User: Which surface does this nanobody cover on its target, a HAD family hydrolase from Bacillota?

Target: MRKKVVIFDWGDTVMRDFSEFSGPMVDWPRVEIIDGIEESLALISSQFITCLASNAGNSNAELMGLALERVGIRGYFTHLFTSKELGYNKPDSNFFKEIISRIGVNPSECIMIGNDYERDIVSSKMAGMETILYTEKRIEEPKQLADFVIRSMNDLIHLLNTWGD

Starting nanobody: QVQLAESGGGLVQAGGSLRLSCAASGRPVIWLEEGWFRQAPGKERDFVAGIIIKSGITYYADSVKGRFTITRDNYKNTLYLQMDSLKPEDTAVYYCKGIAVDAATREVIEVWGQGTLVTVSS

Predicted starting complex, target first:
Amino acid sequence: MRKKVVIFDWGDTVMRDFSEFSGPMVDWPRVEIIDGIEESLALISSQFITCLASNAGNSNAELMGLALERVGIRGYFTHLFTSKELGYNKPDSNFFKEIISRIGVNPSECIMIGNDYERDIVSSKMAGMETILYTEKRIEEPKQLADFVIRSMNDLIHLLNTWGD
Amino acid sequence: QVQLAESGGGLVQAGGSLRLSCAASGRPVIWLEEGWFRQAPGKERDFVAGIIIKSGITYYADSVKGRFTITRDNYKNTLYLQMDSLKPEDTAVYYCKGIAVDAATREVIEVWGQGTLVTVSS
């Protein structure tokens, strides 16, 4: 299936989610990108529509965008969505259905990349998307609804070759 | 475990040819990409040639274009490097590398061989 849209989760997928800080990420004393993400985003955004999609706890799309500017990666994303703009939270599958509707694509044309199996992977798979679980930890048992598992964002570019089928 | 094993290295005079092989063994995986790298004494490991297995697209380092040819036998799961017009600067340990998806866990994994020495005498 030919892919058109690549959707990323925000915390611990694109930017590090530091549990010791509170409030909007843009206001944290320190922000940090996930190793390898910028290189992967540069290549992916040149070929695909890129979307960032978060439950947004303390942020909306505007504040998320400002956090991305702090680390110099805002320009790699065509769309920024949070639960505040969408009206649904992960793992509600309507979160991803609303994104598909707003972009105007089929779910089979989308890839969801996230670090949370239930919120990112199961819910997006139920919406009909291809799924990539990012985890820095070794997988002990299969995650059935993850079509692929990567432990480094540097491995994401190897999967890109499968997206034009 | 998944393993890659190189063979075909040796001593050859400048202008000569060698063919390297890389055979895969071990548990089932789906290979996405494979390639050759080389490491000369005292230097870092450098890219030589690669292949995207599904599409068959090949790509080469500038230093070997027109002299080296990467091919793959998808039936035998064996990667080859035909090295022609060899130069002394091609002397290195040659490593096979593969990127695969573990059939059971769906994890993307990187696999390296142990290397085979190629020596090109002037």

Advisor: It covers the C-terminal strand and helix, with CDR3 pairing backbone to backbone with target Val149. Numbering is sequential along each chain, so residues above 122 are the target's, and replacements are always the nanobody's. All structures and binding effects here are predictions, which experiments might contradict.

User: What about E33S, A100G and R106N?

Advisor: Glu33 hydrogen-bonds to His158 and Asn161, Ala100 has no steady contact, and Arg106 lies against Asp147 and Phe148. The variant is computed to be strongly unfavorable. Ser33 loses both bonds and Asn106 leaves Phe148, probably because both are shorter.

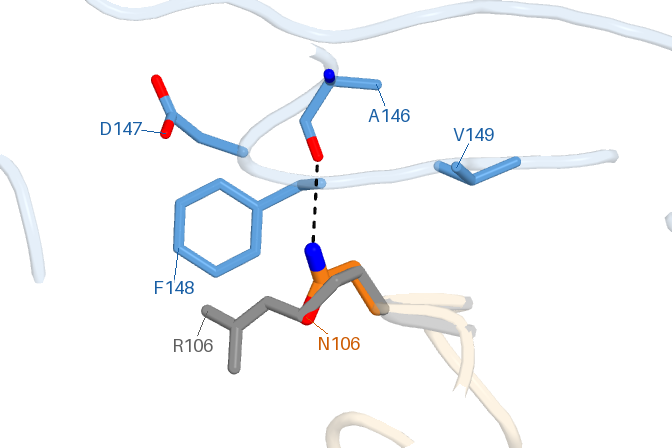
R106N near Ala146 to Val149, with the old side chain gray, the new orange and the target blue. The close-ups each come from a single predicted structure, whose polar contacts are dashed; the text goes by what most predictions agree on, which may be fewer bonds.

User: And L32I, E33Q, K54N and T105D?

Advisor: Beside Glu33's hydrogen bonds, Leu32 grazes the helix, Lys54 Asp165, and Thr105 Val149. This set is computed to be very unfavorable. No reliable pose emerges, leaving the cause open.

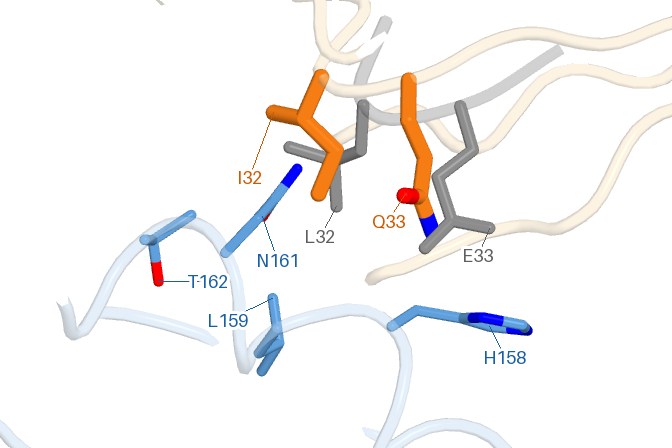
E33Q and L32I near His158, Asn161 and Thr162.

User: How do P28A, I30R, A104W and I109Y fare?

Advisor: Of these positions, only Ala104 reaches the target, brushing Pro142. The combination is computed to be favorable and becomes the running best. Trp104 rests on Pro142, and Arg106 now hydrogen-bonds to the Gln144 and Ala146 backbone. Aromatic rings stack well on proline, a plausible but unisolated contribution.

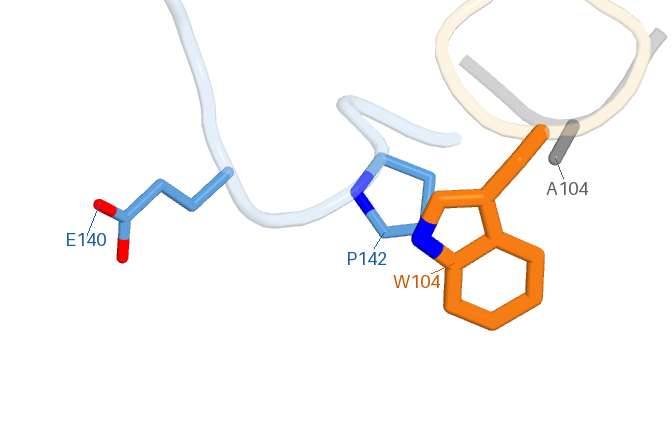
A104W near Glu140 and Pro142.

User: What of E33V, E107F and V108L?

Advisor: Glu33 bonds to Asn161, Glu107 forms a salt bridge with Arg151, and Val108 nestles among Phe148, Ile150 and Leu159. Together they are computed to be highly unfavorable, with no dependable pose. Leucine might crowd that hydrophobic patch.

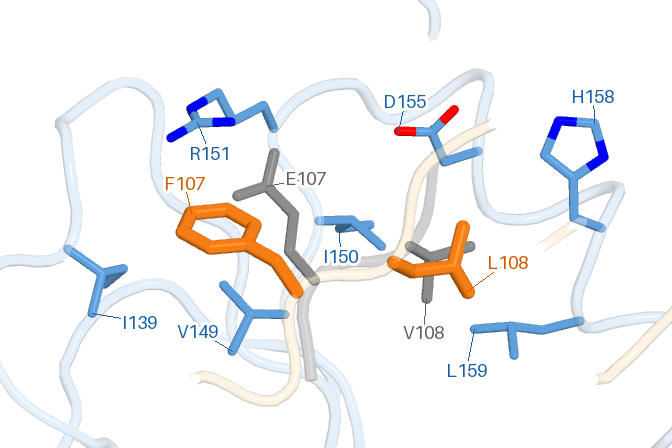
V108L and E107F near Ile150, Arg151 and Leu159.

User: Suppose we take R30A, I52E and I99L?

Advisor: Arg30 skims Phe148, Ile52 touches Asn161, and Ile99 sits against His158. The effect is computed to be strongly unfavorable. Glu52 gains a hydrogen bond to Asn161, but Arg106 loses its Gln144 and Ala146 bonds, hinting that CDR3 shifts.

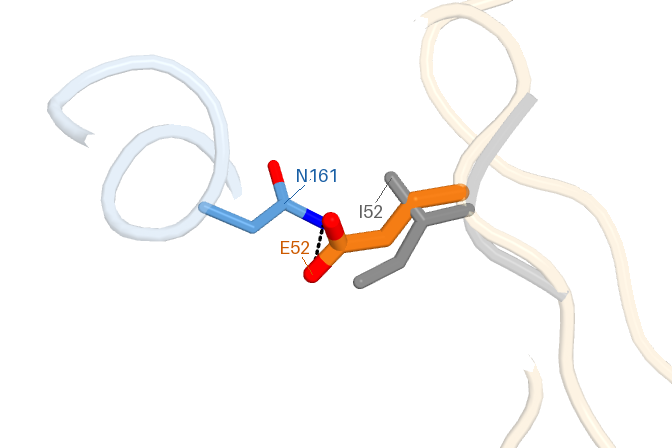
I52E beside Asn161.

User: And R30I, L32Q and E107Y?

Advisor: Arg30 lightly meets Phe148, Leu32 touches Thr162, and Glu107 pairs with Arg151. This is computed to be about neutral, so the running best stands. Tyr107 covers Ile139, Val149 and Arg151 and bonds to Ile139's backbone, perhaps offsetting the lost salt bridge and the same two Arg106 bonds.

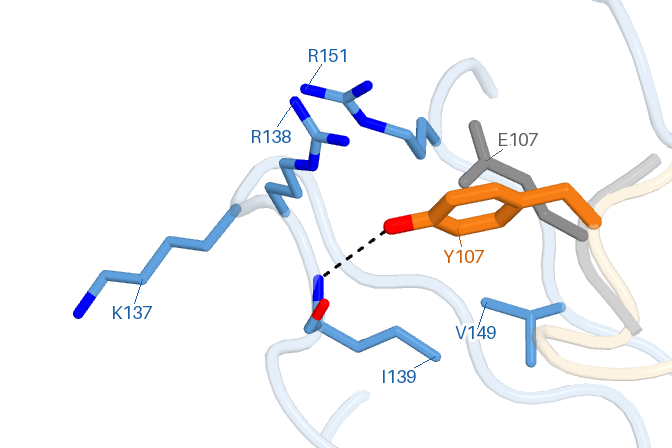
E107Y near Ile139, Val149 and Arg151.

User: What happens with L32V, I52T and I57R?

Advisor: Leu32 contacts Thr162 and Ile52 contacts Asn161, while Ile57 has no steady partner. Computed to be favorable, this variant is the new running best. Arg57 bonds to Asn161's backbone and forms a salt bridge with Asp165, to which Thr52 and Ser55 also hydrogen-bond. Polar groups seem to suit this acidic end, even though Glu107's salt bridge disappears.

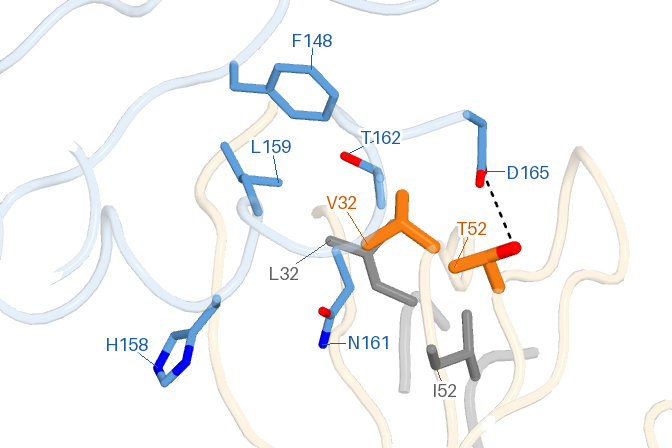
L32V and I52T near Asn161, Thr162 and Asp165.

User: How about Y59R, I99L, R106E and E107T?

Advisor: Tyr59 bonds to Asn161, Ile99 meets His158, Arg106 holds the loop backbone, and Glu107 lies over Val149 and Arg151. The outcome is computed to be very unfavorable. Arg59 drops the hydrogen bond, and Glu106 keeps only the strand pairing, probably because carboxylates cannot donate hydrogen bonds to backbone carbonyls.

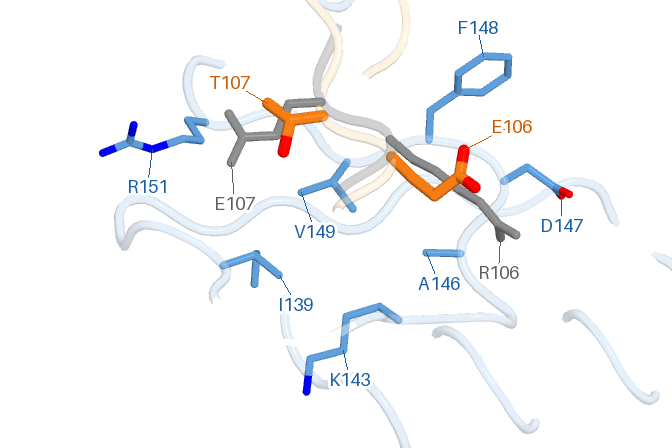
R106E and E107T near Ala146, Val149 and Arg151.

User: What do E33D, E34M and K97R do?

Advisor: Glu33 bonds to Asn161, whereas Glu34 and Lys97 lack steady target contacts. The trio is computed to be favorable and carries forward. Asp33 merely grazes Asn161 and Thr162, and the other two still have no partner, so contacts don't explain the gain.

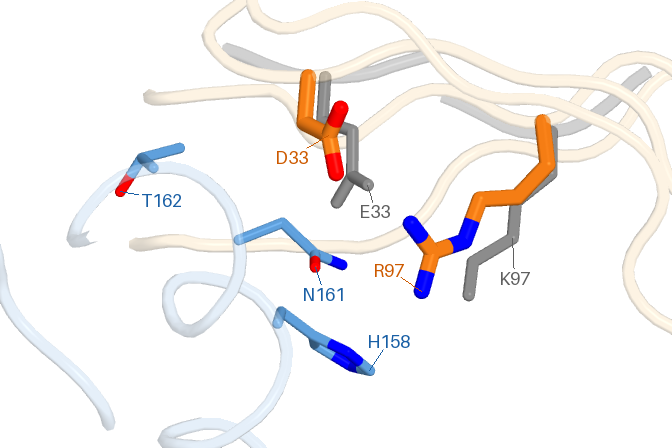
E33D and K97R near His158, Asn161 and Thr162.

User: And D33Y, I99M and E110G?

Advisor: Asp33 skims the helix, while Ile99 and Glu110 lean on His158. These replacements are computed to be strongly unfavorable. Tyr33 takes up His158, Met99 moves to Asp155 and Leu159, and Gly110 loses contact. Tyr59's bond to Asn161 also goes, suggesting a disturbed fit along the helix.

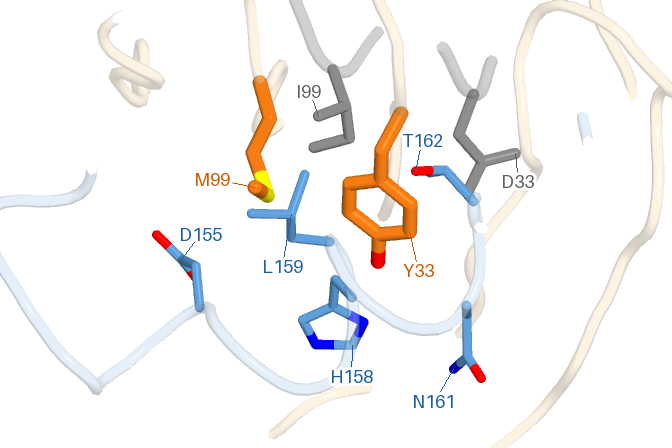
I99M and D33Y near Asp155, His158 and Leu159.

User: What about S55P, R57K and R106W?

Advisor: Ser55 touches Asp165, Arg57 bonds to Asn161's backbone, and Arg106 to that of Gln144 and Ala146. The variant is computed to be highly unfavorable. Pro55 disengages, Lys57 switches to Asp165, and Trp106 lies on the loop without those hydrogen bonds, which bulk apparently cannot replace.

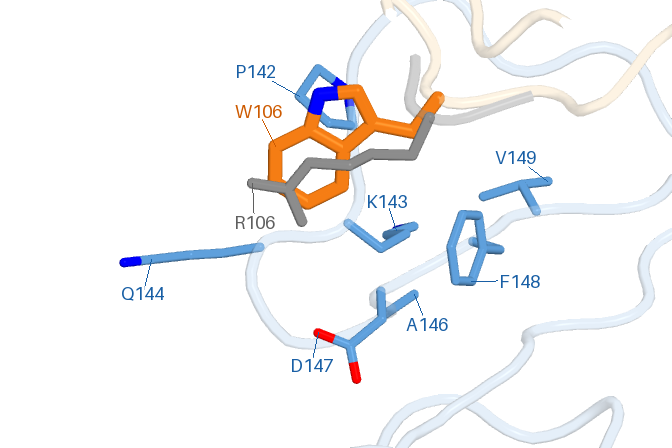
R106W near Pro142, Gln144 and Ala146.

User: And R57K with S55R and E107S?

Advisor: Ser55 and Arg57 hold the helix's end, and Glu107 covers Val149 and Arg151. This is computed to be unfavorable. Arg55 bonds to Asp165's backbone, but Lys57 again leaves Asn161, and Ser107 is probably too short to cover the strand.

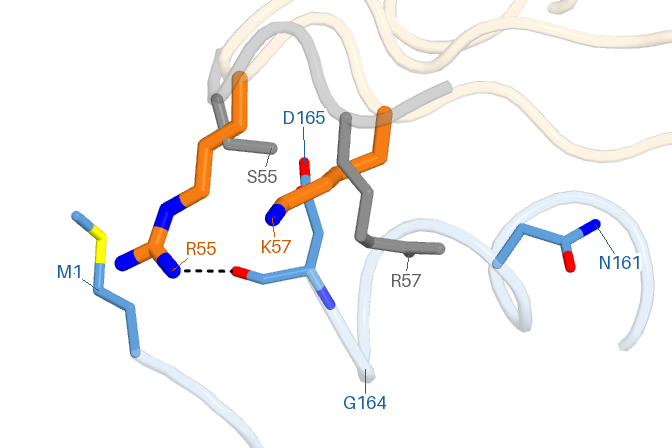
R57K and S55R near Asn161 and Asp165.

User: How do V32T, T52V and I99L compare?

Advisor: Val32 rests on Thr162, Thr52 on Asn161, and Ile99 on His158. The combination is computed to be very unfavorable. Thr32 moves to Phe148 and Val52 to Thr162, while Leu99 adds Leu159. Every variant with Leu99 has lost heavily, so isoleucine's branching may matter, though it never changes alone.

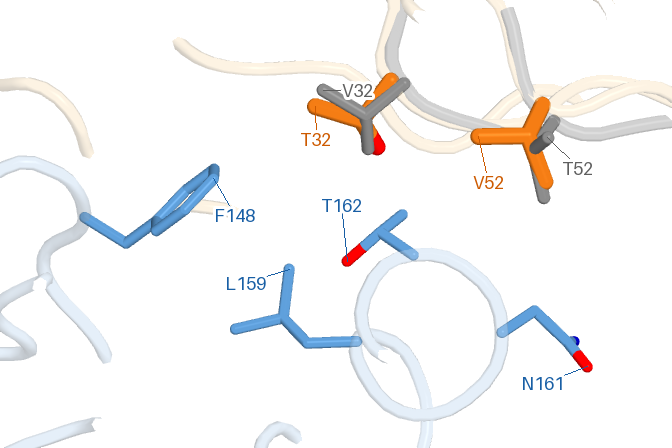
T52V and V32T near Phe148, Asn161 and Thr162.

User: What of R97N, R106Y and E107M?

Advisor: Arg97 has no steady contact, Arg106 grips the loop, and Glu107 spans Val149 and Arg151. The change is computed to be strongly unfavorable. Met107 adds Ile150, but Tyr106 touches Lys143 and Gln144 without arginine's hydrogen bonds, a possible cost.

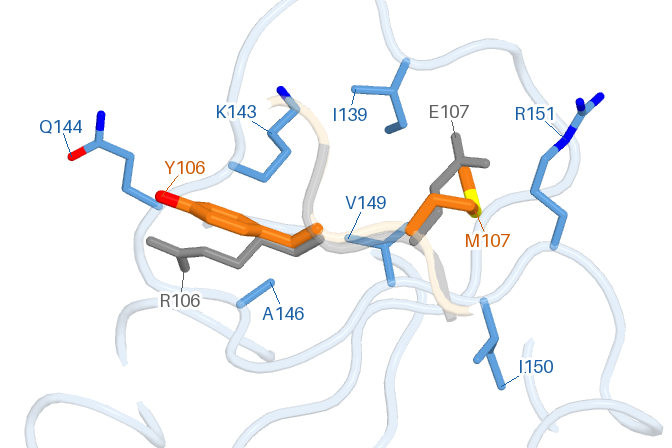
R106Y and E107M near Lys143, Gln144 and Arg151.

User: And D33E, S55G and R57Y?

Advisor: Asp33 brushes the helix, Ser55 meets Asp165, and Arg57 bonds to Asn161. They are computed to be highly unfavorable. Glu33 regains its Asn161 bond, but Gly55 and Tyr57 both lose the target, likely loosening CDR2.

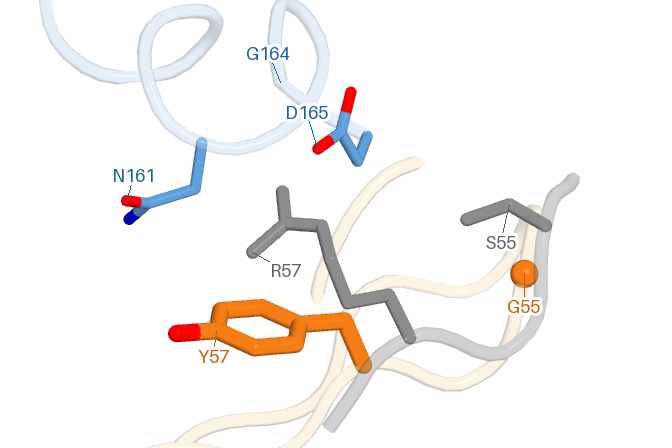
R57Y and S55G near Asn161 and Asp165.

User: What comes of R30L, V101I and V108Y?

Advisor: Arg30 grazes Asp147 and Phe148, Val101 presses on Phe148, and Val108 fills the hydrophobic patch. This variant is computed to be very unfavorable and has no trustworthy pose. As with Leu108, crowding is plausible but unproven.

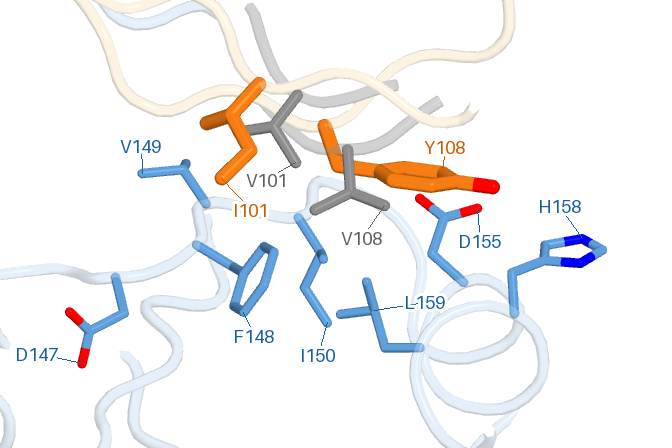
V108Y and V101I near Phe148, Ile150 and Leu159.

User: How about V32L, R106N and E110L?

Advisor: Val32 touches Thr162, Arg106 bonds to Gln144 and Ala146, and Glu110 meets His158. The result is computed to be unfavorable. Leu110 keeps His158, but Leu32 shifts to Phe148, and Asn106 retains only the Ala146 bond of that pair, presumably lacking reach.

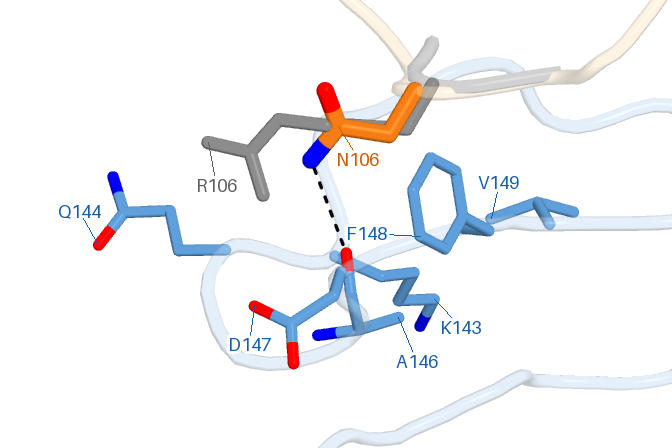
R106N near Gln144, Ala146 and Asp147.

User: And T52S, V101F and E107D?

Advisor: Thr52 contacts Asn161, Val101 Phe148, and Glu107 Val149 and Arg151. The set is computed to be strongly unfavorable. Phe101 keeps Phe148, but the smaller Ser52 and Asp107 only skim their partners, and Thr105 leaves Ile139, suggesting a looser fit.

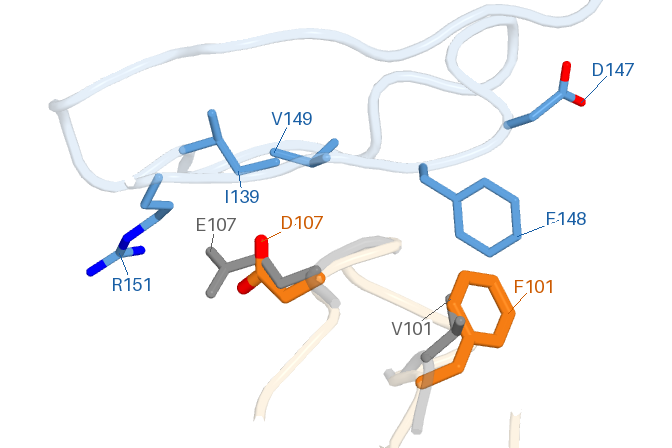
E107D and V101F near Phe148, Val149 and Arg151.

User: Which design is best overall, and what does this target want?

Advisor: The best combines P28A, I30R, L32V, E33D, E34M, I52T, I57R, K97R, A104W and I109Y. It is predicted to bind far better than the start, with a confidently modelled interface.

Final nanobody: QVQLAESGGGLVQAGGSLRLSCAASGRAVRWVDMGWFRQAPGKERDFVAGITIKSGRTYYADSVKGRFTITRDNYKNTLYLQMDSLKPEDTAVYYCRGIAVDAWTREVYEVWGQGTLVTVSS

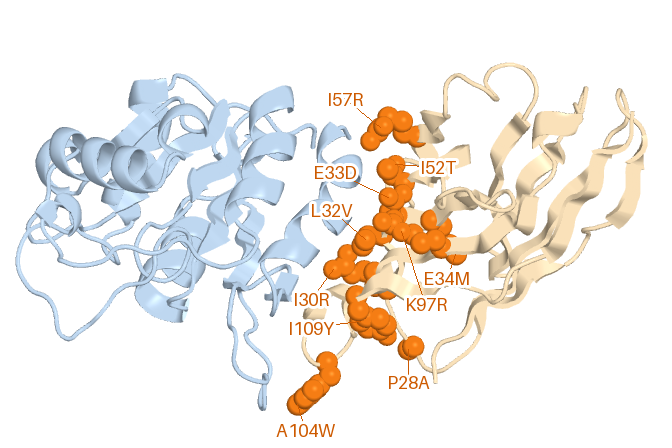
The final complex, target pale blue and nanobody pale orange, with changed side chains as orange spheres.

Since replacements come in groups, individual preferences are inferences. The predictions favor a CDR3 paired with Val149, with compact, branched Val101 and Val108 on the patch around Phe148 and Ile99 against His158. They favor aromatic Trp104 on Pro142, the long hydrogen-bond donor Arg106 at the loop backbone, and enough length at 107, glutamate or perhaps tyrosine, to cover Val149 and Arg151. Along the helix, they favor Val32 on Thr162 and polar Thr52, Ser55, Arg57 and Tyr59 around Asn161 and Asp165. They argue against enlarging Val101 or Val108, shortening Glu107, or replacing Ile99, Arg106 or Arg57.